# Side-chain swaps in a nanobody against an SLT domain protein

The target is a transglycosylase SLT domain-containing protein from a Gemmatimonadota bacterium, possibly just one domain: MWNAGRSRAAAALLCVLAPGALEAQSGKSDEAAFLRAVGEHFATPPGEVMVLSRWDLSTAEIPVVLRLATRAGVPPDVVVAQRRRGASWLEIARTYSVHAGDFHVPINGSAGFLAAVYARFEARVASEWRDVSLSDEELVGLVNVRFLSRSLGVPASSVLSELGGGDVVAAYIRLSGRY

The starting nanobody is: QVQLQESGGGLVMTGGSLRLSCAVSGRTLNNYFMAWFRQAPGKEREFVSGMRWDDGITYSADSVKDRFTISRDKTKNTVYLQMNSLKPEDTAVYYCAAFERLPPGGRTLLSFKTYWGQGTQVTVSS

Predicted starting complex, target first:
Amino acid sequence: MWNAGRSRAAAALLCVLAPGALEAQSGKSDEAAFLRAVGEHFATPPGEVMVLSRWDLSTAEIPVVLRLATRAGVPPDVVVAQRRRGASWLEIARTYSVHAGDFHVPINGSAGFLAAVYARFEARVASEWRDVSLSDEELVGLVNVRFLSRSLGVPASSVLSELGGGDVVAAYIRLSGRY
Amino acid sequence: QVQLQESGGGLVMTGGSLRLSCAVSGRTLNNYFMAWFRQAPGKEREFVSGMRWDDGITYSADSVKDRFTISRDKTKNTVYLQMNSLKPEDTAVYYCAAFERLPPGGRTLLSFKTYWGQGTQVTVSS
């Protein structure tokens, strides 16, 4: 069973409802816009991003794959192969000498749904941040906060505000519409 | 067509050593990431160690980092896994894999292709 106990199984996306024919079409258009922004940010061709979206990964996990692959200079499909075995994102990151502190995003204001994460960081000096525990959801959240903030040129606190519902595609659309 | 042939597996006592080999035929390994994975009975296949072929930078799982060393011989188009201080939990079928690192633009959009060997059994006895 592919890591079914992890939060990504609950984030199985995309609504197809009778009045949602327009919403489903809009949702696919919104996802495509999000994935285009991901590809631009990580300098990854649209074809490669589209292939990654066909694995059993949530849309929110694609930036994690690309960040780790880019950091390590390895093909993204190596990272996917590790994830399919059921390794946590933090375990995979450690393979490439990426530690919990490397995911920290400086913020001004509320940490929102990541408040517990920021409390753990604040309980330690920065040199000890490699020892902070991160769940898959927390790591994915931090990666997307940094990605959206940098891609759209908006404050990380604004991204945290919008991402509280856990839908990165919706957050991207709302943030890009405001700015 | 890329073909991968593993060898060097066998039975060894706890604390012993083995060296696995993966000979690659059918093309040069420029722009490849070469890796070893293993699969113990009843478990999923897991990453062990890998190497960027061109510059030799290596990565290893924490569980083996101090005991296993990946290396290569470019003239023989071969990747090695030196396994020292073997433990019973290292018992598994070991697979060599080749992942293409090519830059954007040249890939079919319909599939990834990773090349896998047939595997070689490593058994570590008490």

The starting site centers on target Ala72 to Arg85, a loop running into a helix, plus nearby Thr95 and Tyr96. Numbering is sequential along each chain, without an antibody scheme.

All structures and binding effects here are computed, not measured. Each mutant carries swaps in the nanobody and is compared with the template, the best design so far.

## Arginine 52 to phenylalanine

In CDR2, Arg52 hydrogen-bonds to the target's Ala72 backbone and rests against its Gly73. Should this swap be adopted, the target is predicted to be held far more weakly. No reliable pose emerges, perhaps because phenylalanine cannot donate that bond.

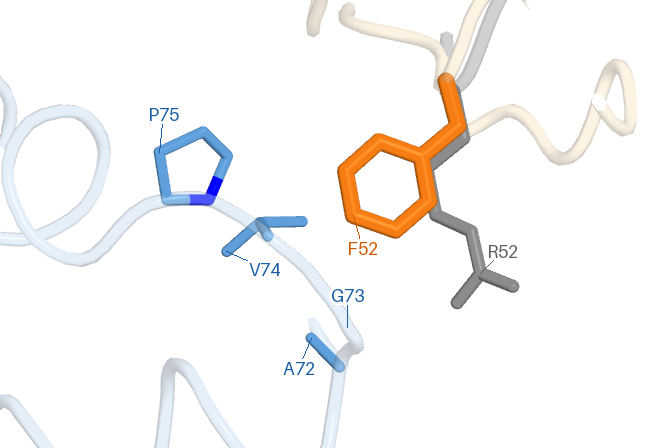
Arginine 52 to phenylalanine near target Ala72 and Gly73, with the old side chain gray, the new orange and the target blue. Throughout, dashed lines are the polar contacts of just the one model drawn; the description keeps to bonds found in a majority of the models.

## Tyrosine 59 to leucine, phenylalanine 99 to valine

CDR2's Tyr59 also bonds to the target's Ala72 backbone, and contacts target Val74, Thr95 and Tyr96. CDR3's Phe99 covers target Pro75, Asp77, Val78 and Ala81. These swaps modify the binder, and its predicted affinity falls steeply. The pose is uncertain, and either lost ring could be responsible.

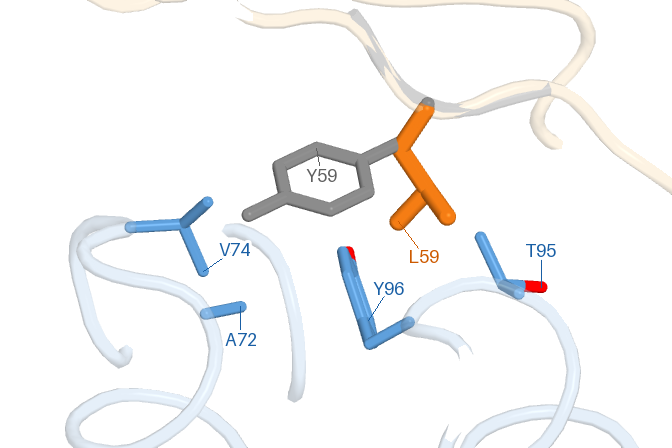
Tyrosine 59 to leucine near target Ala72, Val74 and Tyr96.

## Arginine 52 to leucine, leucine 109 to isoleucine

Arg52 bonds to the target's loop, while CDR3's Leu109 grazes target Val51. Modelled affinity following these swaps decreases sharply, with no dependable pose. Losing arginine's hydrogen bond again is plausible, though isoleucine may contribute.

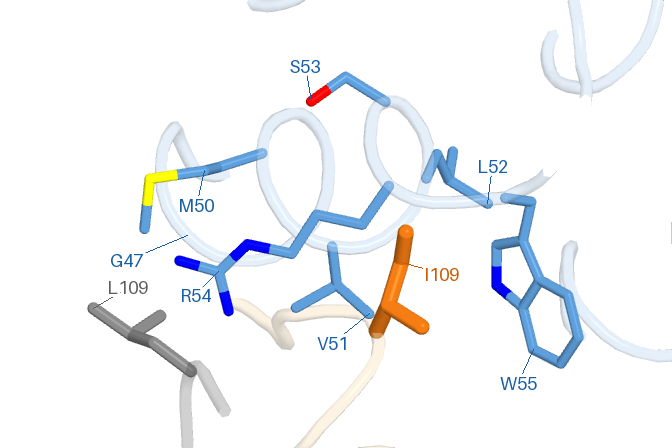
Leucine 109 to isoleucine near target Val51 and Trp55.

## Phenylalanine 99 to isoleucine

Phe99 lies across target Pro75 and Val78. A note on this swap: predicted binding goes far down. The nanobody cannot be placed confidently, suggesting that a branched chain is no substitute for a flat ring.

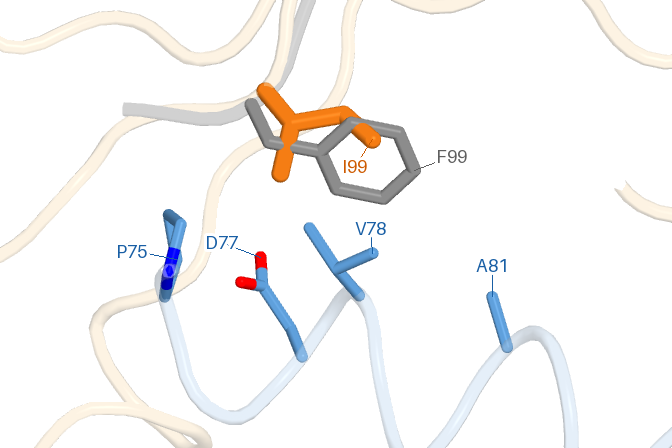
Phenylalanine 99 to isoleucine near target Pro75 and Val78.

## Proline 104 to methionine, phenylalanine 112 to methionine

In CDR3, Pro104 brushes target Pro45, and Phe112 meets target Val51, Trp55 and Asp77. With both methionines, the target should be held more weakly, by prediction. No clear pose remains; lost loop stiffness or ring packing might explain it.

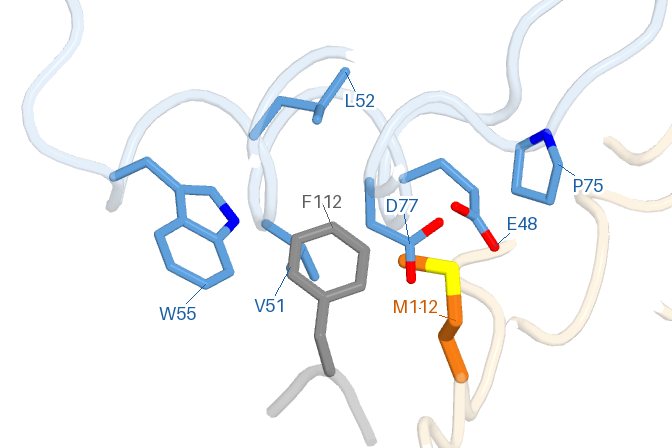
Phenylalanine 112 to methionine near target Val51, Trp55 and Asp77.

## Phenylalanine 99 to tyrosine

This swap adds a hydroxyl to the ring touching target Pro75, Asp77, Val78 and Ala81. Through it, the binder's computed affinity rises, and this mutant becomes the template.

Tyr99 keeps all but Ala81, and the pose shifts. Binder Glu44 gains a salt bridge to target Arg84, binder Phe47 trades target Thr95 for Val78, and binder Leu110 reaches target Ala69. Binder Arg101 and Phe112 let go of target Pro75 and Asp77, respectively. The benefit may come from this reseating, since the hydroxyl shows no bond to the target.

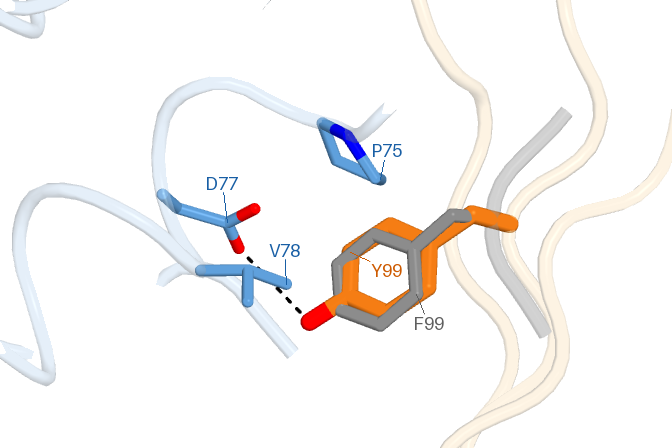
Phenylalanine 99 to tyrosine near target Pro75, Asp77 and Val78.

## Arginine 101 to glycine, arginine 107 to leucine

In CDR3, Arg101 hydrogen-bonds to the target's Gly73 backbone, while Arg107 has no lasting contact. Against the template, predicted affinity decreases greatly. The pose is unresolved, and the missing bond is one possible cause.

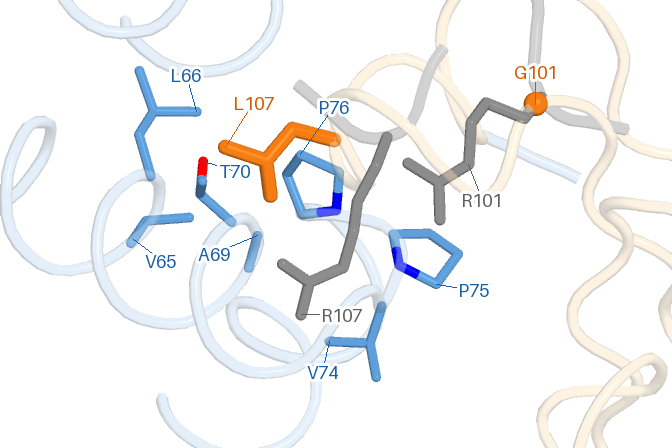
Arginine 101 to glycine and arginine 107 to leucine near target Ala69, Val74 and Pro75.

## Leucine 109 to proline

Leu109 now lightly touches target Ala43 and Thr44. For this swap, modelled binding goes down heavily. Proline makes no stable contact and the pose moves. Binder Thr108 gains a bond to the target's Ala43 backbone, but binder Phe47, Arg52 and Tyr99 each lose packing. Proline's rigid backbone probably distorts CDR3.

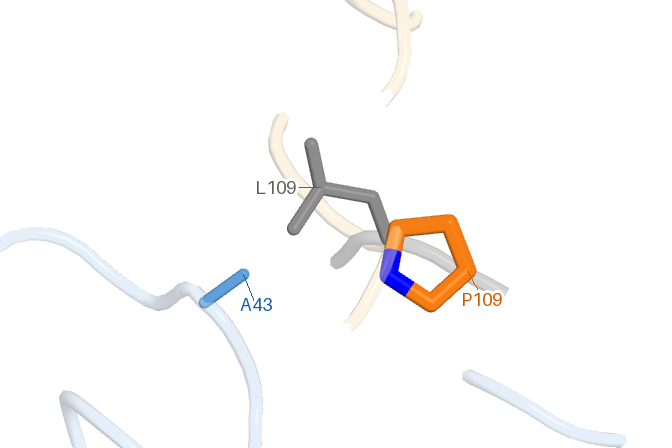
Leucine 109 to proline near target Ala43.

## Serine 111 to aspartate

CDR3's Ser111 sits against target Pro45. Should aspartate replace it, the predicted hold is much weaker. The nanobody adopts a different pose, with Asp111 just skimming target Ala43. A charge may be unwelcome against the nonpolar proline.

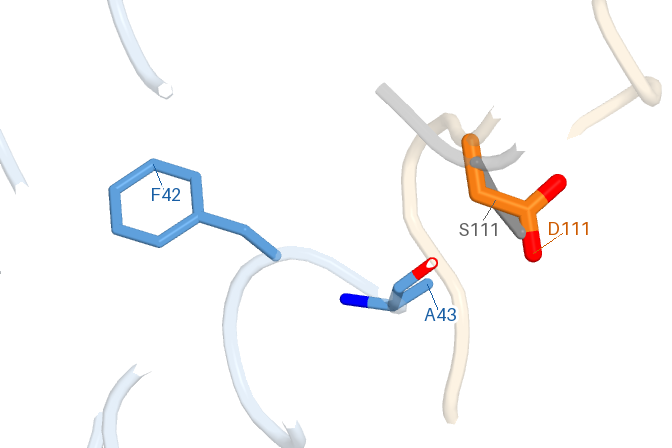
Serine 111 to aspartate near target Phe42 and Ala43.

## Phenylalanine 33 to alanine, arginine 101 to glutamine

CDR1's Phe33 covers target Val74, Pro75 and Val78, and Arg101 bonds to target Gly73. With the binder so modified, computed affinity falls a long way. No trustworthy pose appears. Alanine probably leaves that greasy patch exposed, but the swaps' effects cannot be separated.

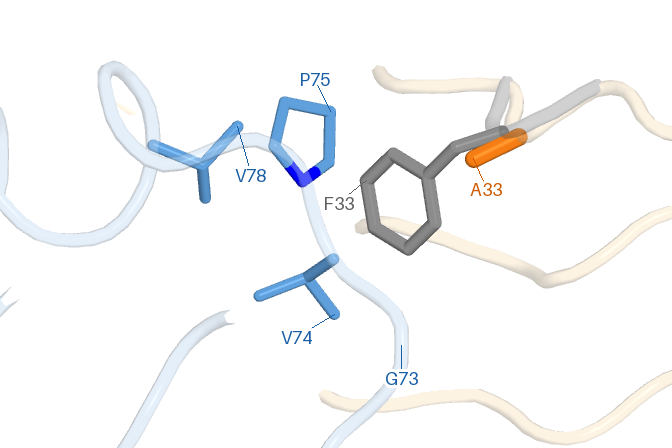
Phenylalanine 33 to alanine near target Val74, Pro75 and Val78.

## Tyrosine 59 to leucine, phenylalanine 112 to arginine

Tyr59 bonds to target Ala72, and Phe112 now lies on target Val74, Pro75 and Pro76. Predicted affinity following the pair decreases drastically, without a settled pose. Leucine cannot make the bond, and arginine brings charge to a nonpolar surface; either could matter.

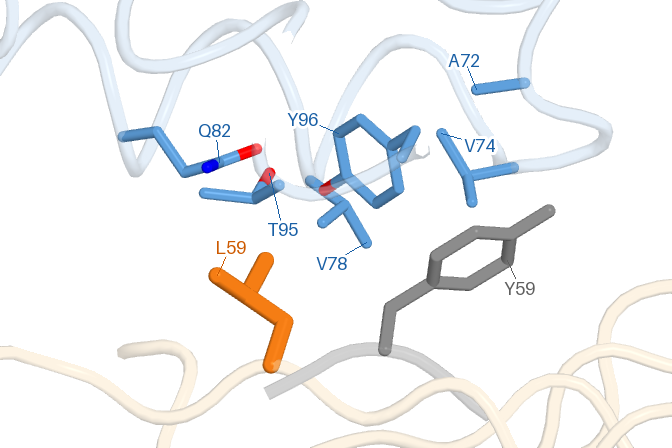
Tyrosine 59 to leucine near target Ala72, Thr95 and Tyr96.

## Leucine 110 to isoleucine

CDR3's Leu110 nestles among target Thr44, Leu66, Ala69, Thr70 and Pro76. On this swap, predicted binding goes down. Isoleucine loses Thr44 and Pro76, so branching nearer the backbone seems to fit the pocket less well.

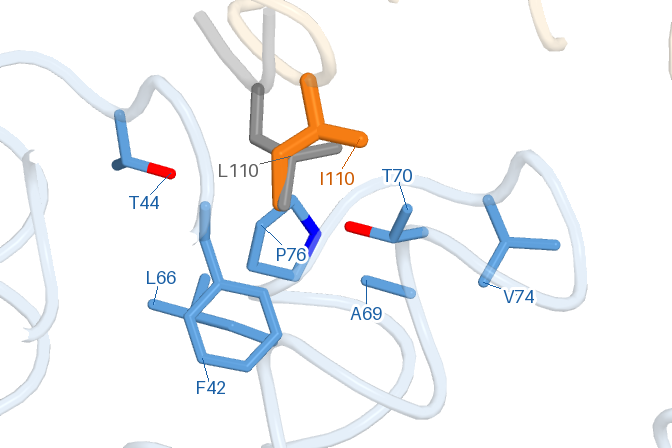
Leucine 110 to isoleucine near target Leu66, Ala69 and Pro76.

## Serine 111 to valine, phenylalanine 112 to tyrosine

Ser111 touches target Pro45, and Phe112 spans target Val74 to Pro76. Should both swaps be adopted, the target is expected to be held more tightly, so they enter the template. The new residues keep the same partners. Valine may suit the nonpolar proline better while tyrosine preserves the ring, but neither can be credited alone.

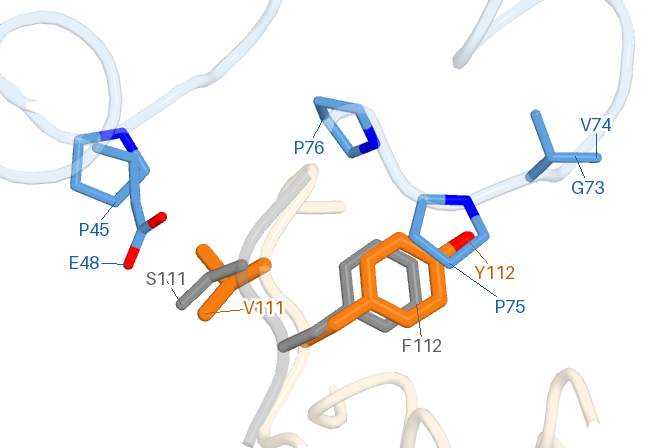
Serine 111 to valine and phenylalanine 112 to tyrosine near target Pro45 and Val74 to Pro76.

## Proline 103 to serine, threonine 114 to serine

In CDR3, Pro103 has no persistent contact and Thr114 only grazes target Asp77. Through these swaps, modelled affinity rises, and both carry forward. Neither serine steadily touches the target, so any effect is probably indirect: binder Tyr59 picks up packing on target Ala72, and binder Leu109 on target Pro45.

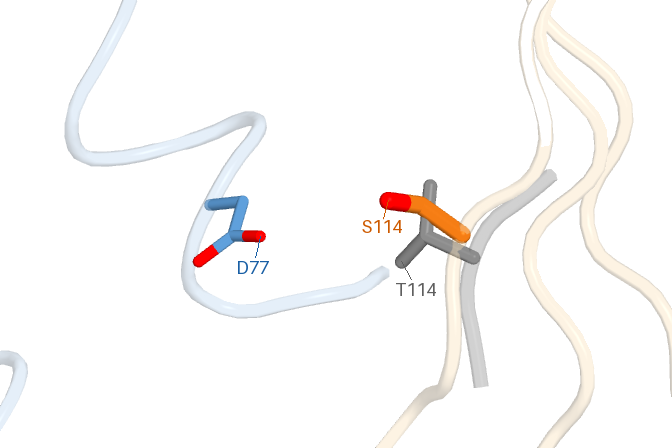
Threonine 114 to serine near target Asp77.

## Phenylalanine 33 to leucine

Phe33 still covers target Val74, Pro75 and Val78. Relative to the new template, predicted affinity decreases sharply. Leucine reaches only Pro75, suggesting that the patch needs a ring's breadth as well as a greasy partner.

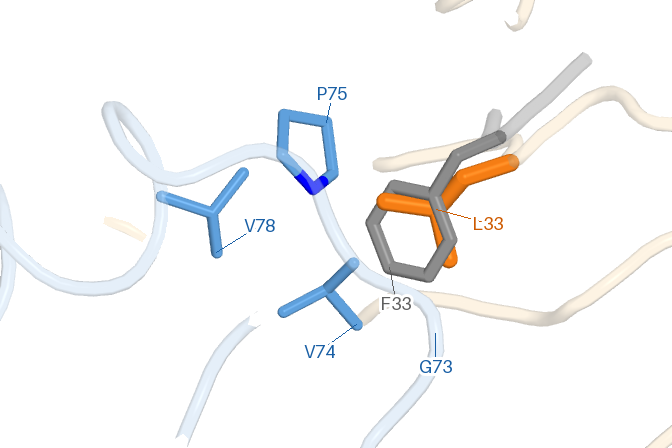
Phenylalanine 33 to leucine near target Val74, Pro75 and Val78.

## Phenylalanine 33 to glutamate, tyrosine 112 to valine

Both original rings contact target Val74 and Pro75. For this pair, computed binding goes far down and the pose is indeterminate. Placing charge on that patch while shrinking its cover is probably costly.

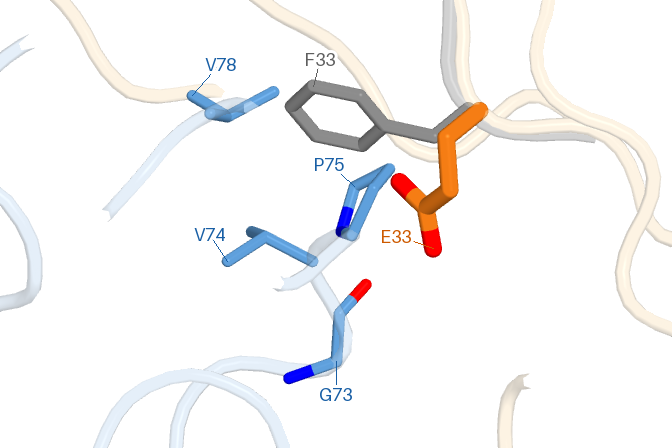
Phenylalanine 33 to glutamate near target Val74, Pro75 and Val78.

## Phenylalanine 33 to alanine, tyrosine 99 to proline

Phe33 and Tyr99 share target Pro75 and Val78. Should both go, the predicted grip is far weaker. No convincing pose is found, plausibly because neither small replacement can span the patch.

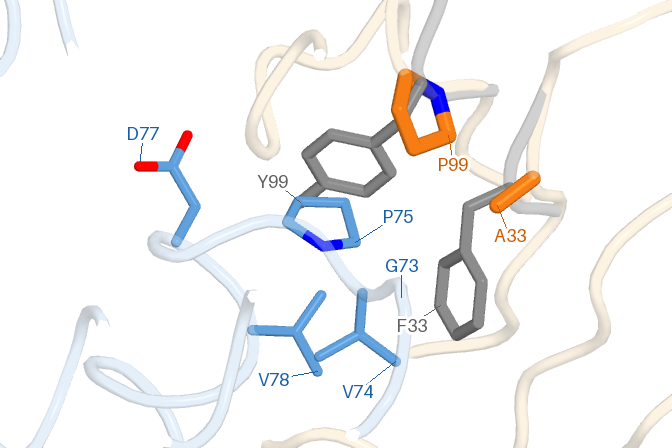
Phenylalanine 33 to alanine and tyrosine 99 to proline near target Pro75 and Val78.

## Tyrosine 59 to valine, tyrosine 112 to glutamate

Tyr59 bonds to target Ala72, and Tyr112 covers target Val74 to Pro76. With these swaps, the binder's modelled affinity falls steeply. The pose is again uncertain, and the lost bond, lost rings or added charge could each contribute.

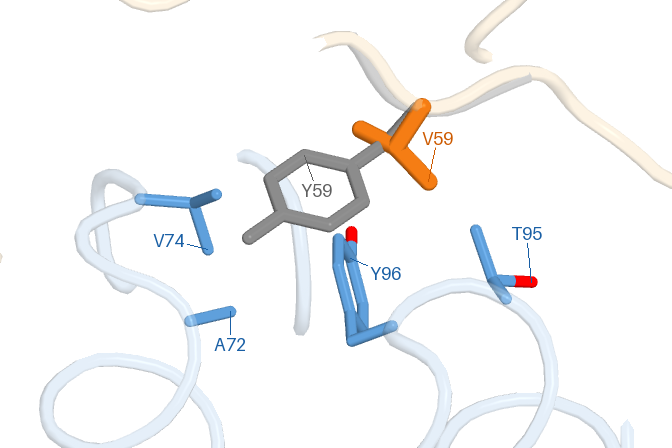
Tyrosine 59 to valine near target Ala72, Val74 and Tyr96.

## What this target wants

The best design carries Tyr99, Ser103, Val111, Tyr112 and Ser114. It has a confidently modelled interface and is predicted to bind far better than the start: QVQLQESGGGLVMTGGSLRLSCAVSGRTLNNYFMAWFRQAPGKEREFVSGMRWDDGITYSADSVKDRFTISRDKTKNTVYLQMNSLKPEDTAVYYCAAYERLSPGGRTLLVYKSYWGQGTQVTVSS

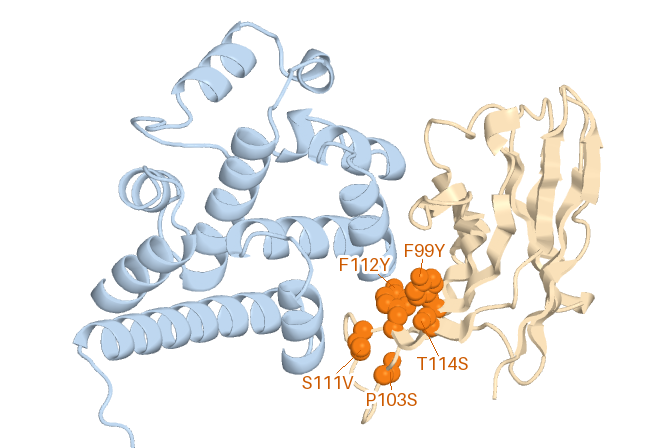
The final complex, with the target pale blue, the binder pale orange and changed side chains as orange spheres.

The predictions favor aromatic rings over the target's nonpolar Val74, Pro75, Pro76 and Val78: binder Phe33, Tyr99 and Tyr112. They also favor keeping binder Arg52 and Tyr59, both bonded to the target's Ala72 backbone, although Tyr59 is never changed alone.

In CDR3, they favor leucine at 110 for the pocket of target Leu66, Ala69 and Pro76, and an uncharged residue such as valine at 111 against target Pro45. Framework Glu44 and Glu46 form salt bridges with target Arg84 and Arg85, though no swap tests them.

The swaps to avoid, by these predictions, are those that replace the interface rings with aliphatic or charged side chains, remove the hydrogen-bond donors, or put proline at binder 109 or aspartate at 111.